The target is a thioesterase from Salinicoccus.

Target sequence: METIKTENGVVIEYPAGCGNAPRKFFLVEAVAAVLEKDGPFLEGAVTEEAQLPEIPGDIEKITMNSIITHGKDAAMECTLHFQSRASLEAGIFVTFKSAGKNVIRRVNIFRKAAE

Starting minibinder sequence: SRNMAIKAVEKQVEFIKKQNIDESIKEKIILEGAKTLKQLREAPEKEVEDIEFKFYDFVAENISPDLHEKLFGLTQ

The predicted pose of the binder on its target:
Amino acid sequence: METIKTENGVVIEYPAGCGNAPRKFFLVEAVAAVLEKDGPFLEGAVTEEAQLPEIPGDIEKITMNSIITHGKDAAMECTLHFQSRASLEAGIFVTFKSAGKNVIRRVNIFRKAAE
Amino acid sequence: SRNMAIKAVEKQVEFIKKQNIDESIKEKIILEGAKTLKQLREAPEKEVEDIEFKFYDFVAENISPDLHEKLFGLTQ
Repeated sequence: METIKTENGVVIEYPAGCGNAPRKFFLVEAVAAVLEKDGPFLEGAVTEEAQLPEIPGDIEKITMNSIITHGKDAAMECTLHFQSRASLEAGIFVTFKSAGKNVIRRVNIFRKAAE
Repeated sequence: SRNMAIKAVEKQVEFIKKQNIDESIKEKIILEGAKTLKQLREAPEKEVEDIEFKFYDFVAENISPDLHEKLFGLTQ
């Protein structure tokens, strides 16, 4: 696992080797941009049609357990670690506008049901 | 732009020619590249991006995810 830290102090863990995979690393950067509310980055990285989900304000760490990319499609398995509540597991599915450009057209998030 | 799209497609085709992949896949991509370049030269400017993106999608569907990451890094 490698790590980065957002300007607002959120730790993002991601698989080793993603720094050499520009499609996968773009997704790490996009997660960081969402957490930082980096409007300029997101204006270039996400289409108007993509409905970005609302992100809880109490996340202290995100572990991106795996990042899979193939053409226009991507999927991430993530664990969201909160300051004062139980962690949440999520599957994040991304469709790019093109296999040739790092622009996100669609995001779907599926959460693991609590028992 | 049209000229940038033409150069990008040419670059992807030349990269693919050098790879140790199935020759029938290589030939398929080379043929699609020639077709795409003709379309790029003839199409109205507003259609250039869609033509370019269709080629990128075609190439990505025919190569491994790892090879696609490498190709993407070279053609950005």

Every structure and every effect on binding described here comes from computation, and none has been measured.

## Trial 1: Positions 60 and 72

Consider changing the binder's alanine 60 to serine and phenylalanine 72 to tryptophan, which is predicted to worsen binding greatly. In the starting design, Ala60 on helix 3 grazes target His70, Gly71 and Ala99, while Phe72 on helix 4 rests against target Pro22, Arg23 and the loop from Gly100 to Asn102. The variant cannot be placed reliably on the target. The larger indole may crowd this site, although neither substitution is isolated.

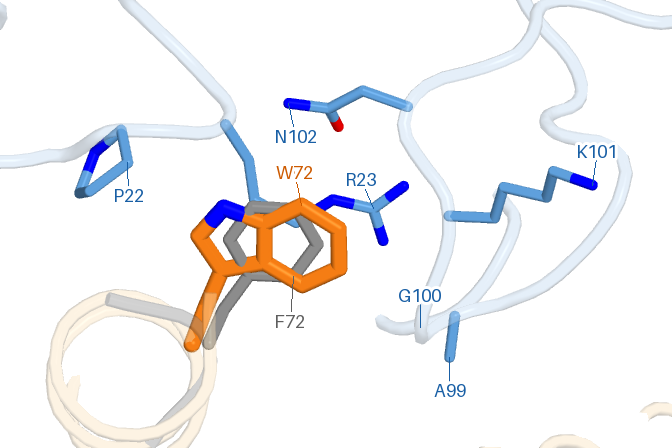
Phenylalanine 72 to tryptophan, with the old side chain gray, the new one orange, and target residues, including Pro22, Arg23 and Asn102, blue. The close-ups each come from a single predicted structure, whose polar contacts are dashed; the text goes by what most predictions agree on, which may be fewer bonds.

## Trial 2: Position 56

The mutant carrying tyrosine 56 to tryptophan is classed as strongly affinity-reducing in the prediction. Binder Tyr56, on helix 3, lies against target Gly100, and with tryptophan no dependable complex emerges. Either ring could in principle cover a glycine, so the contacts do not explain the loss in this sequence.

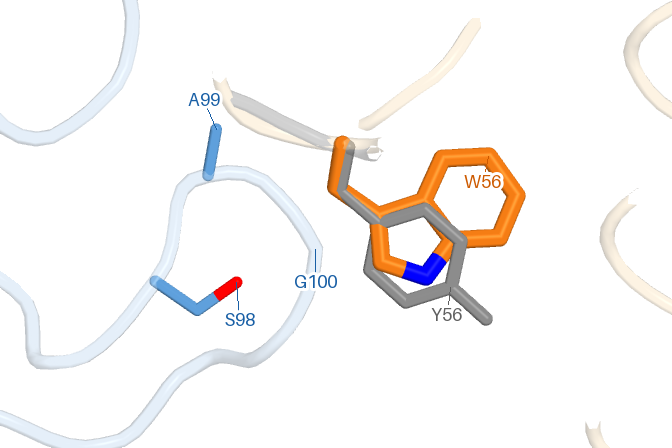
Tyrosine 56 to tryptophan, overlaid on the earlier pose beside target Ser98, Ala99 and Gly100.

## Trial 3: Positions 57 and 60

Upon changing aspartate 57 to tyrosine and alanine 60 to glycine, the complex is expected to form far less readily. Binder Asp57 makes a salt bridge with target Lys72 and a hydrogen bond to the backbone of target Ala99. Tyrosine removes the charge, and glycine tends to loosen helices. Either could account for the variant's uncertain placement.

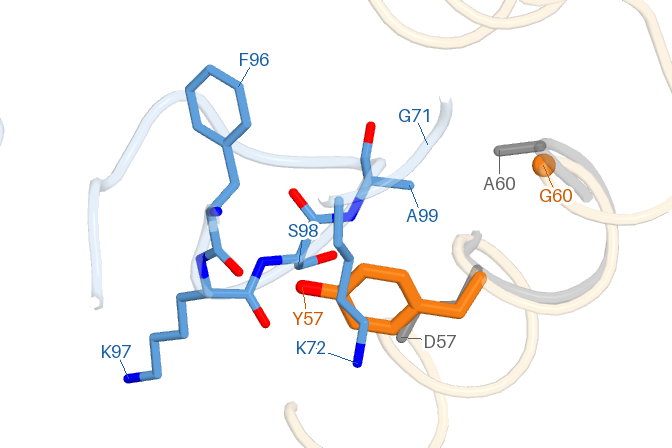
Aspartate 57 to tyrosine and alanine 60 to glycine, overlaid on the earlier pose near target Gly71, Lys72 and Ala99.

## Trial 4: Position 72

A single substitution is made, phenylalanine 72 to isoleucine, and the predicted outcome is a steep decline in binding. No convincing arrangement replaces the one in which the ring meets target Pro22, Arg23 and the Gly100 loop. Isoleucine is also hydrophobic, but shorter and branched, which suggests that this site depends on the size and flat shape of the phenyl ring.

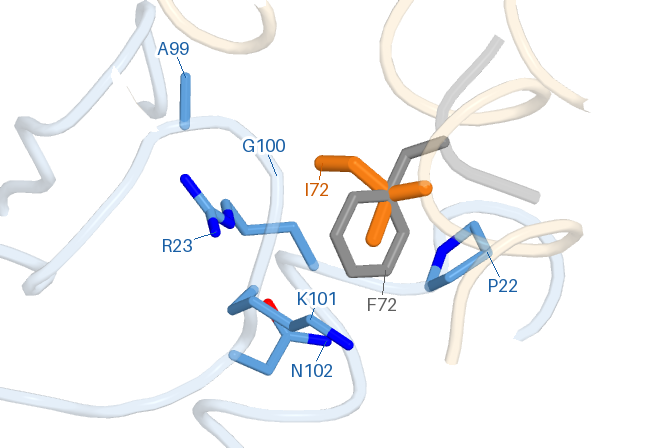
Phenylalanine 72 to isoleucine among target Pro22, Arg23 and Ala99 through Asn102.

## Trial 5: Positions 53 and 69

In essence, changing phenylalanine 53 to threonine and glutamate 69 to tryptophan pushes predicted binding sharply downward. Binder Phe53 lies along target Lys97, Ser98 and Lys101. Binder Glu69 touches target Ala21 and Arg23, and hydrogen-bonds to target Thr69 and the backbone of Arg23 and Lys24. Tryptophan cannot accept hydrogen bonds as a carboxylate does, which may explain the lack of a clear binding mode, although threonine could contribute.

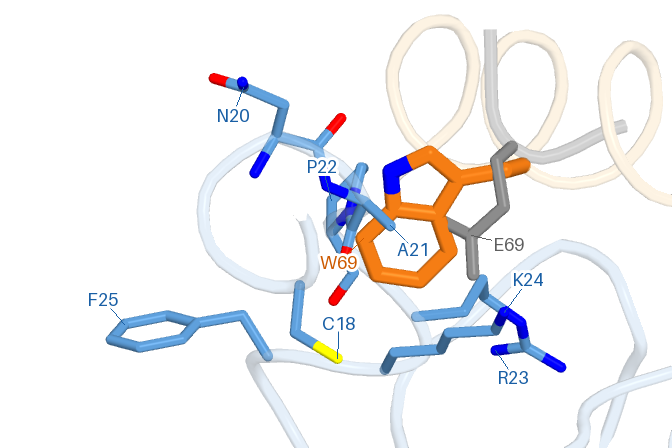
Glutamate 69 to tryptophan, overlaid on the earlier pose near target Ala21, Arg23 and Lys24.

## Trial 6: Positions 57 and 69

Consider next aspartate 57 to glutamate with glutamate 69 to aspartate, a pair that greatly worsens modelled binding. Both charges survive, yet the binder finds no settled position. The acid facing target Lys72 and Ala99 grows by a methylene group, while the one facing target Arg23 and Lys24 shrinks by as much. Reach therefore appears to matter at one or both sites.

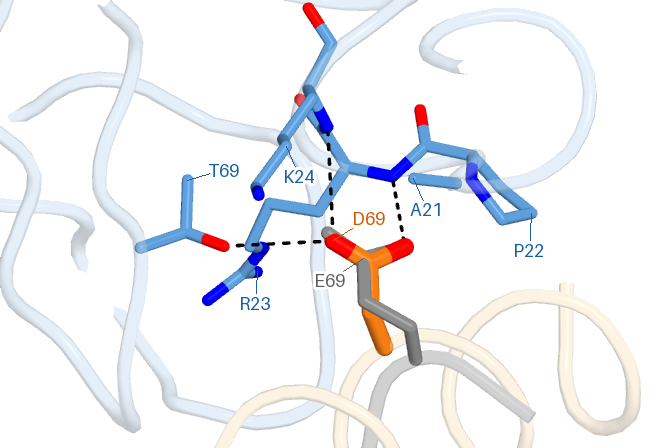
Glutamate 69 to aspartate beside target Arg23, Lys24 and Thr69.

## Trial 7: Position 57

With aspartate 57 to phenylalanine, the mutant is computed to have much lower affinity. Its bound geometry is unresolved. A phenyl ring can neither form a salt bridge with target Lys72 nor replace the hydrogen bond to target Ala99, so the original polar contacts seem more valuable than added hydrophobic surface.

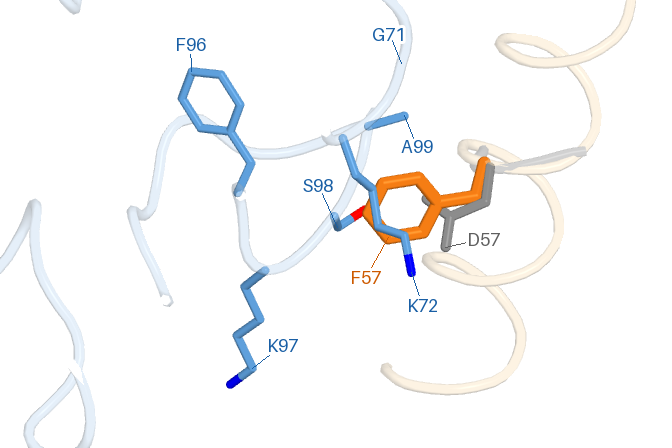
Aspartate 57 to phenylalanine, overlaid on the earlier pose near target Lys72, Ser98 and Ala99.

## Trial 8: Positions 56 and 68

After changing tyrosine 56 to glutamate and histidine 68 to asparagine, the complex is predicted to form much less readily. Binder Tyr56 covers target Gly100, while binder His68 leans on target Ala99 and hydrogen-bonds to its backbone. The variant yields no trustworthy complex. Removing both rings plausibly leaves this loop poorly covered, but their separate shares are unknown.

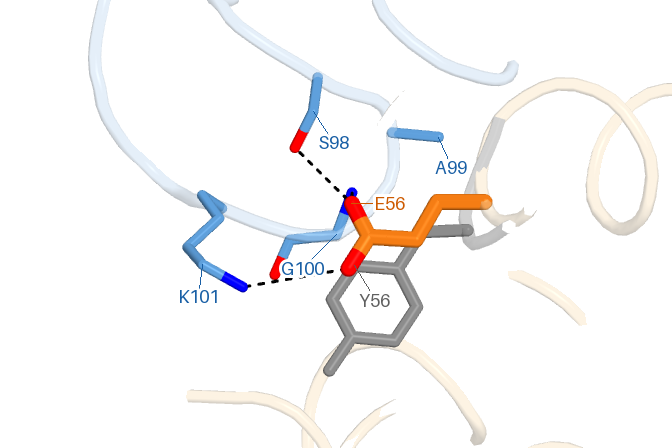
Tyrosine 56 to glutamate beside target Ser98 through Lys101.

## Trial 9: Position 57

One change is made to the binder, aspartate 57 to glutamate, and the computed outcome is a large decline in binding. This substitution from trial 6 is thus sufficient alone to leave the docking uncertain. Engaging both Lys72 and the Ala99 backbone of the target probably requires a carboxylate held at the shorter reach of aspartate.

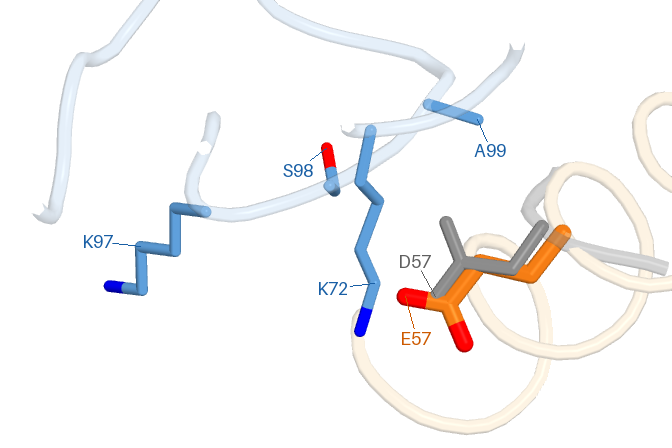
Aspartate 57 to glutamate near target Lys72 and Lys97 through Ala99.

## Trial 10: Positions 69 and 72

Taken together, glutamate 69 to glutamine and phenylalanine 72 to histidine drive expected binding far downward. Glutamine removes the charge facing the backbone of target Arg23 and Lys24, and histidine offers target Pro22 a smaller, more polar ring. Either may be costly, but there is no reliable bound structure to distinguish them.

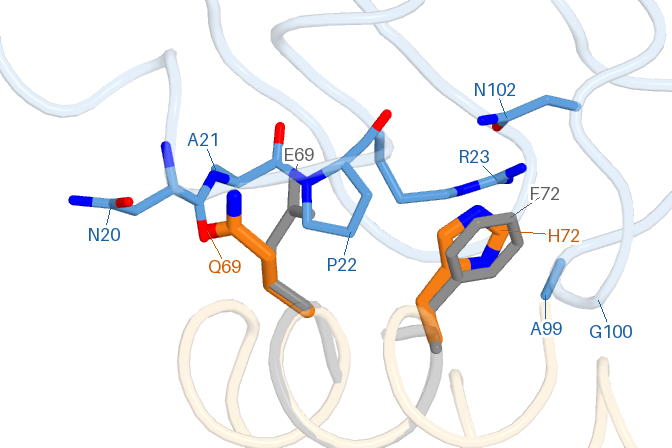
Phenylalanine 72 to histidine and glutamate 69 to glutamine, overlaid on the earlier pose near target Pro22, Arg23 and Gly100.

## Trial 11: Positions 65 and 68

Consider proline 65 to glutamine with histidine 68 to phenylalanine, which leaves predicted binding about the same. Binder Gln65 keeps proline's contact with target His70 and adds a hydrogen bond to the backbone of target Gly71. Binder Phe68 still touches target Ala99 but loses histidine's hydrogen bond. Among other shifts, binder Asp57 exchanges its salt bridge with target Lys72 for a hydrogen bond to target Ser98. Gains and losses may cancel, and the pair is not kept.

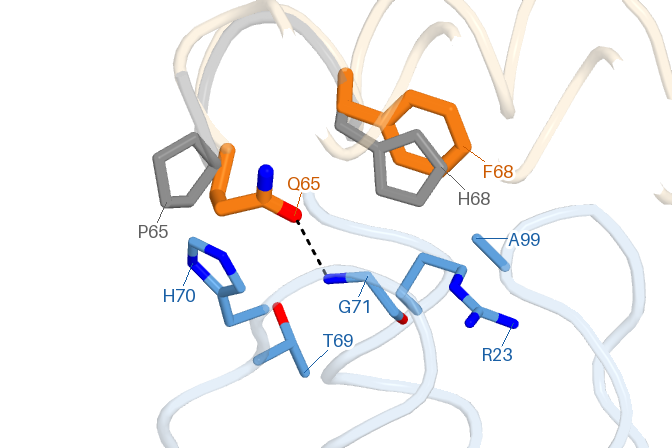
Histidine 68 to phenylalanine and proline 65 to glutamine near target His70, Gly71 and Ala99.

## Trial 12: Positions 65 and 69

The mutant combining proline 65 to lysine and glutamate 69 to proline is predicted to be strongly affinity-reducing. No credible interface is obtained. Proline at 69 cannot reproduce the hydrogen bonds to target Arg23 and Lys24 and may distort helix 4, while the effect of lysine near target His70 is not separable. The starting sequence remains the best design so far.

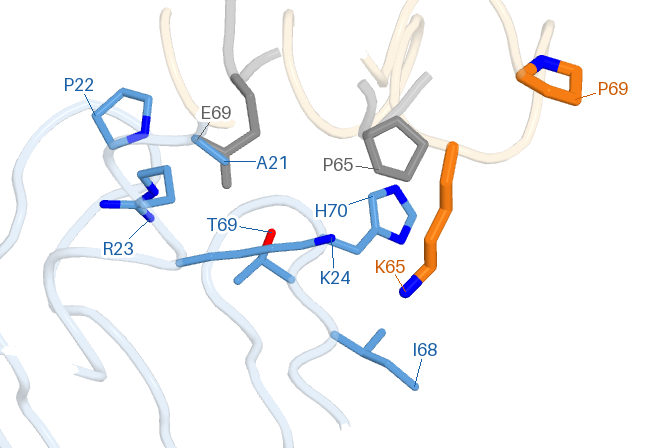
Glutamate 69 to proline and proline 65 to lysine, overlaid on the earlier pose near target Arg23, Lys24 and His70.

## Trial 13: Position 8

Upon changing alanine 8 to lysine, the complex is expected to form more readily. Neither residue at this helix 1 position keeps in contact with the target, so the benefit is presumably indirect. Binder Glu49 moves its salt bridge from target Lys97 to Lys101, Phe53 leaves target Lys97 and meets Gly100, and Tyr56 gains contact with target Ala99. Binder Pro65 parts from target His70. The contacts do not reveal why this reseating occurs. Lys8 is carried forward.

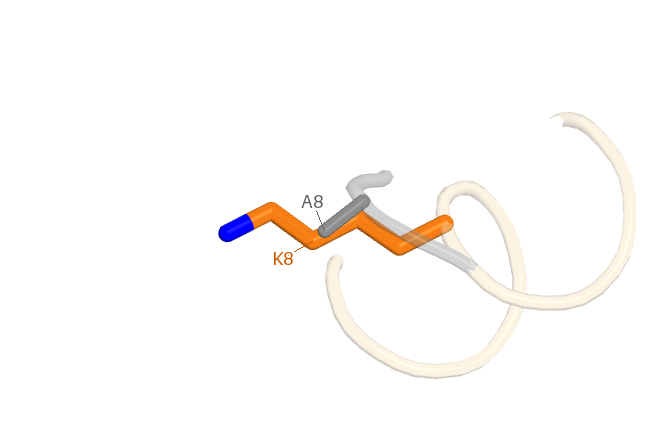
Alanine 8 to lysine, with no target residue near enough to be drawn.

## Trial 14: Positions 49 and 69

The best design so far receives glutamate 49 to glutamine and glutamate 69 to aspartate, and the predicted outcome is a severe decline in binding. The variant has no well-defined placement. Glutamine cannot keep the salt bridge to target Lys101, and aspartate may fall short of the backbone of target Arg23 and Lys24. Every substitution of binder Glu69 so far accompanies a large loss, though none is made alone.

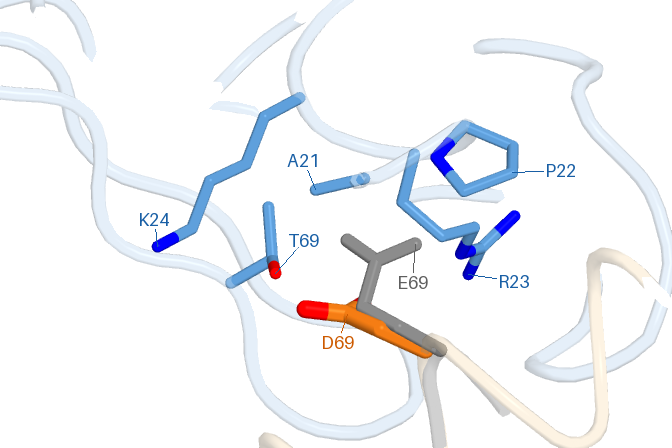
Glutamate 69 to aspartate near target Ala21 through Lys24 and Thr69.

## Trial 15: Position 60

Put simply, alanine 60 to tyrosine pushes modelled binding steeply downward. Binder Ala60 only brushes target His70, Gly71 and Ala99, but light contact need not mean spare room. With tyrosine the binder cannot be seated with any certainty, perhaps because the ring keeps helix 3 away from these loops.

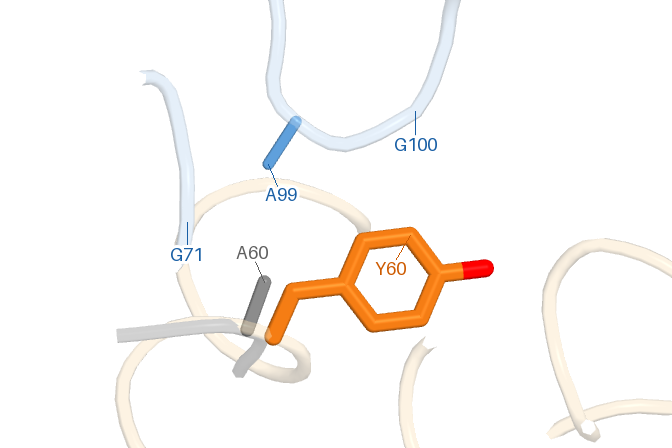
Alanine 60 to tyrosine beside target Gly71, Ala99 and Gly100.

## Trial 16: Positions 53 and 54

Consider phenylalanine 53 to aspartate with lysine 54 to asparagine, which is predicted to improve binding. Binder Phe53 rests on target Ser98, Gly100 and Lys101. Aspartate gives up the Gly100 contact but keeps the others, adding a hydrogen bond to Ser98 and a salt bridge with Lys101. Position 54 has no lasting target contact before or after.

Elsewhere, binder Glu49 and Glu52 gain salt bridges to target Lys97 and Lys101, respectively, and Lys8 hydrogen-bonds to the backbone of target Gly100, while binder Asp57 and His68 shed some contacts. Both substitutions make helix 3 more negative, which probably suits this lysine-rich stretch, so neither earns sole credit. Both are retained.

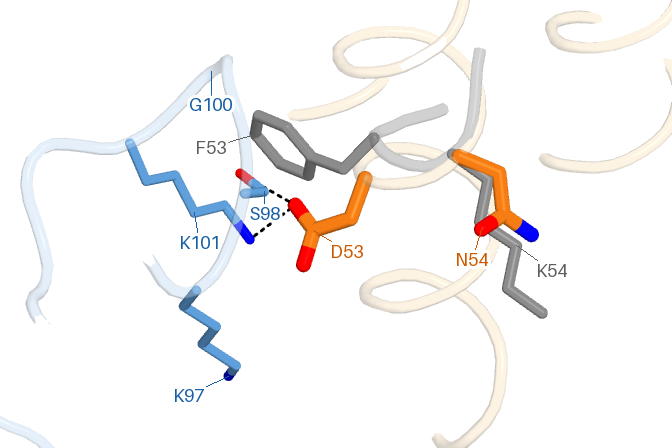
Phenylalanine 53 to aspartate and lysine 54 to asparagine near target Lys97, Ser98 and Lys101.

## Trial 17: Positions 40 and 56

The mutant with leucine 40 to methionine and tyrosine 56 to tryptophan is classed as affinity-enhancing in the prediction. Position 40, on helix 2, makes no persistent target contact with either side chain. Binder Trp56 covers target Ala99 and Gly100, as tyrosine does. Binder Glu49 gains packing against target Lys101, and His68 against target Gly71, while the bonds just acquired by binder Lys8, Glu49 and Glu52 disappear.

The same tryptophan is strongly unfavorable in trial 2, so its effect depends on the surrounding sequence. The smaller Asp53, one helical turn away, may make room for it, although Met40, Lys8 or Asn54 could also matter. Both substitutions are kept.

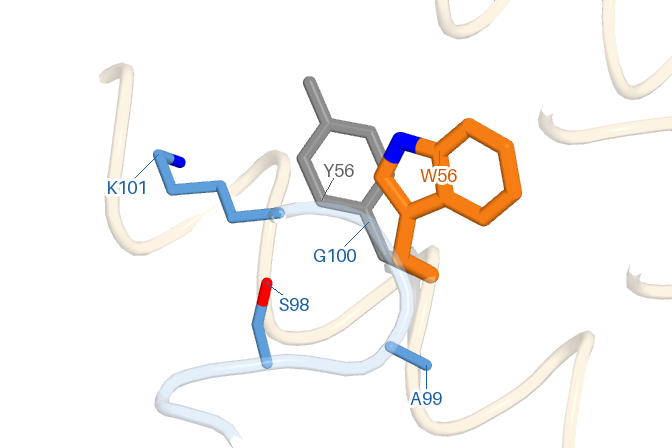
Tyrosine 56 to tryptophan beside target Ser98 through Lys101.

## Trial 18: Positions 49 and 56

Upon changing glutamate 49 to leucine and tryptophan 56 to histidine, the complex is predicted to form less readily. Binder Leu49 loses the salt bridge and packing with target Lys101, while His56 still meets target Ala99 and Gly100 with a smaller ring. Binder Asp53 loses its hydrogen bond to target Ser98, and His68 shifts from target Gly71 to Arg23. A hydrogen bond from binder Gln76 to the backbone of target Gly100 apparently fails to compensate. Neither substitution is adopted.

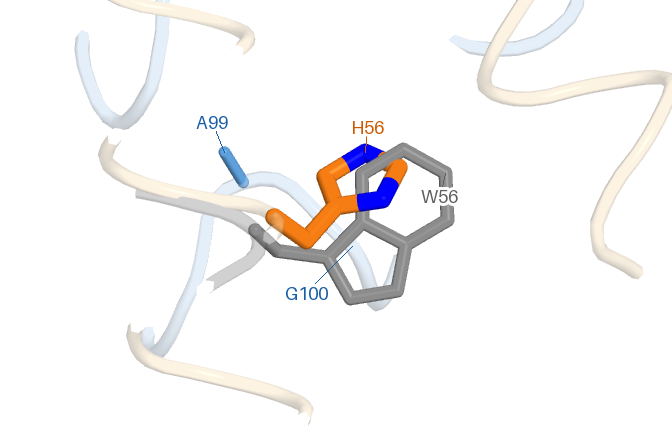
Tryptophan 56 to histidine beside target Ala99 and Gly100.

## The resulting design and the target's preferences

The best design overall comes from trial 17 and carries Lys8, Met40, Asp53, Asn54 and Trp56. It is predicted to bind far better than the starting design, and its interface is modelled with confidence.

Final sequence: SRNMAIKKVEKQVEFIKKQNIDESIKEKIILEGAKTLKQMREAPEKEVEDIEDNFWDFVAENISPDLHEKLFGLTQ

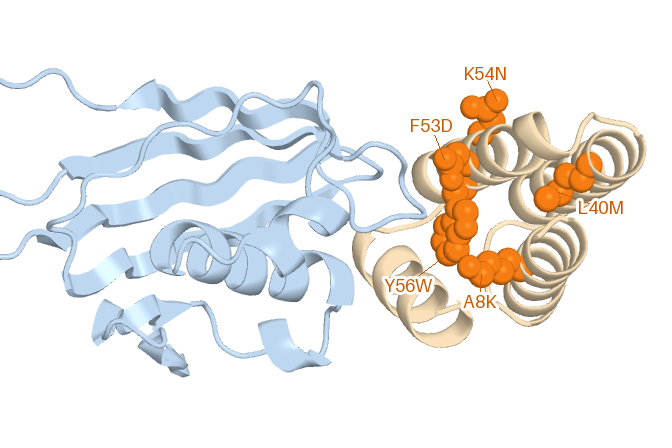
The whole final complex, with the target pale blue, the binder pale orange and side chains that differ from the start as orange spheres.

The predictions favor a binder whose helices 3 and 4 surround the target's Ser98 to Asn102 loop with acids and rings. Binder Glu49 and Asp53 pair with target Lys101. Position 57 favors aspartate specifically, linking target Lys72 and the Ala99 backbone. Binder Glu69 reaches the backbone of target Arg23 and Lys24, although its importance is inferred only from paired substitutions.

Among the binder's rings, the predictions favor Phe72 between target Pro22, Arg23 and the loop, and Trp56 over target Ala99 and Gly100, provided the rest of the sequence accommodates it. Binder His68 also covers target Ala99, and phenylalanine is tolerated there alongside Gln65.

They disfavor bulk at binder position 60, longer or aromatic side chains at 57, the replacements tried for Glu69 and Phe72, and probably loss of the charge at 49. Matching charge or hydrophobicity alone appears insufficient, since this surface also selects for side-chain length and shape.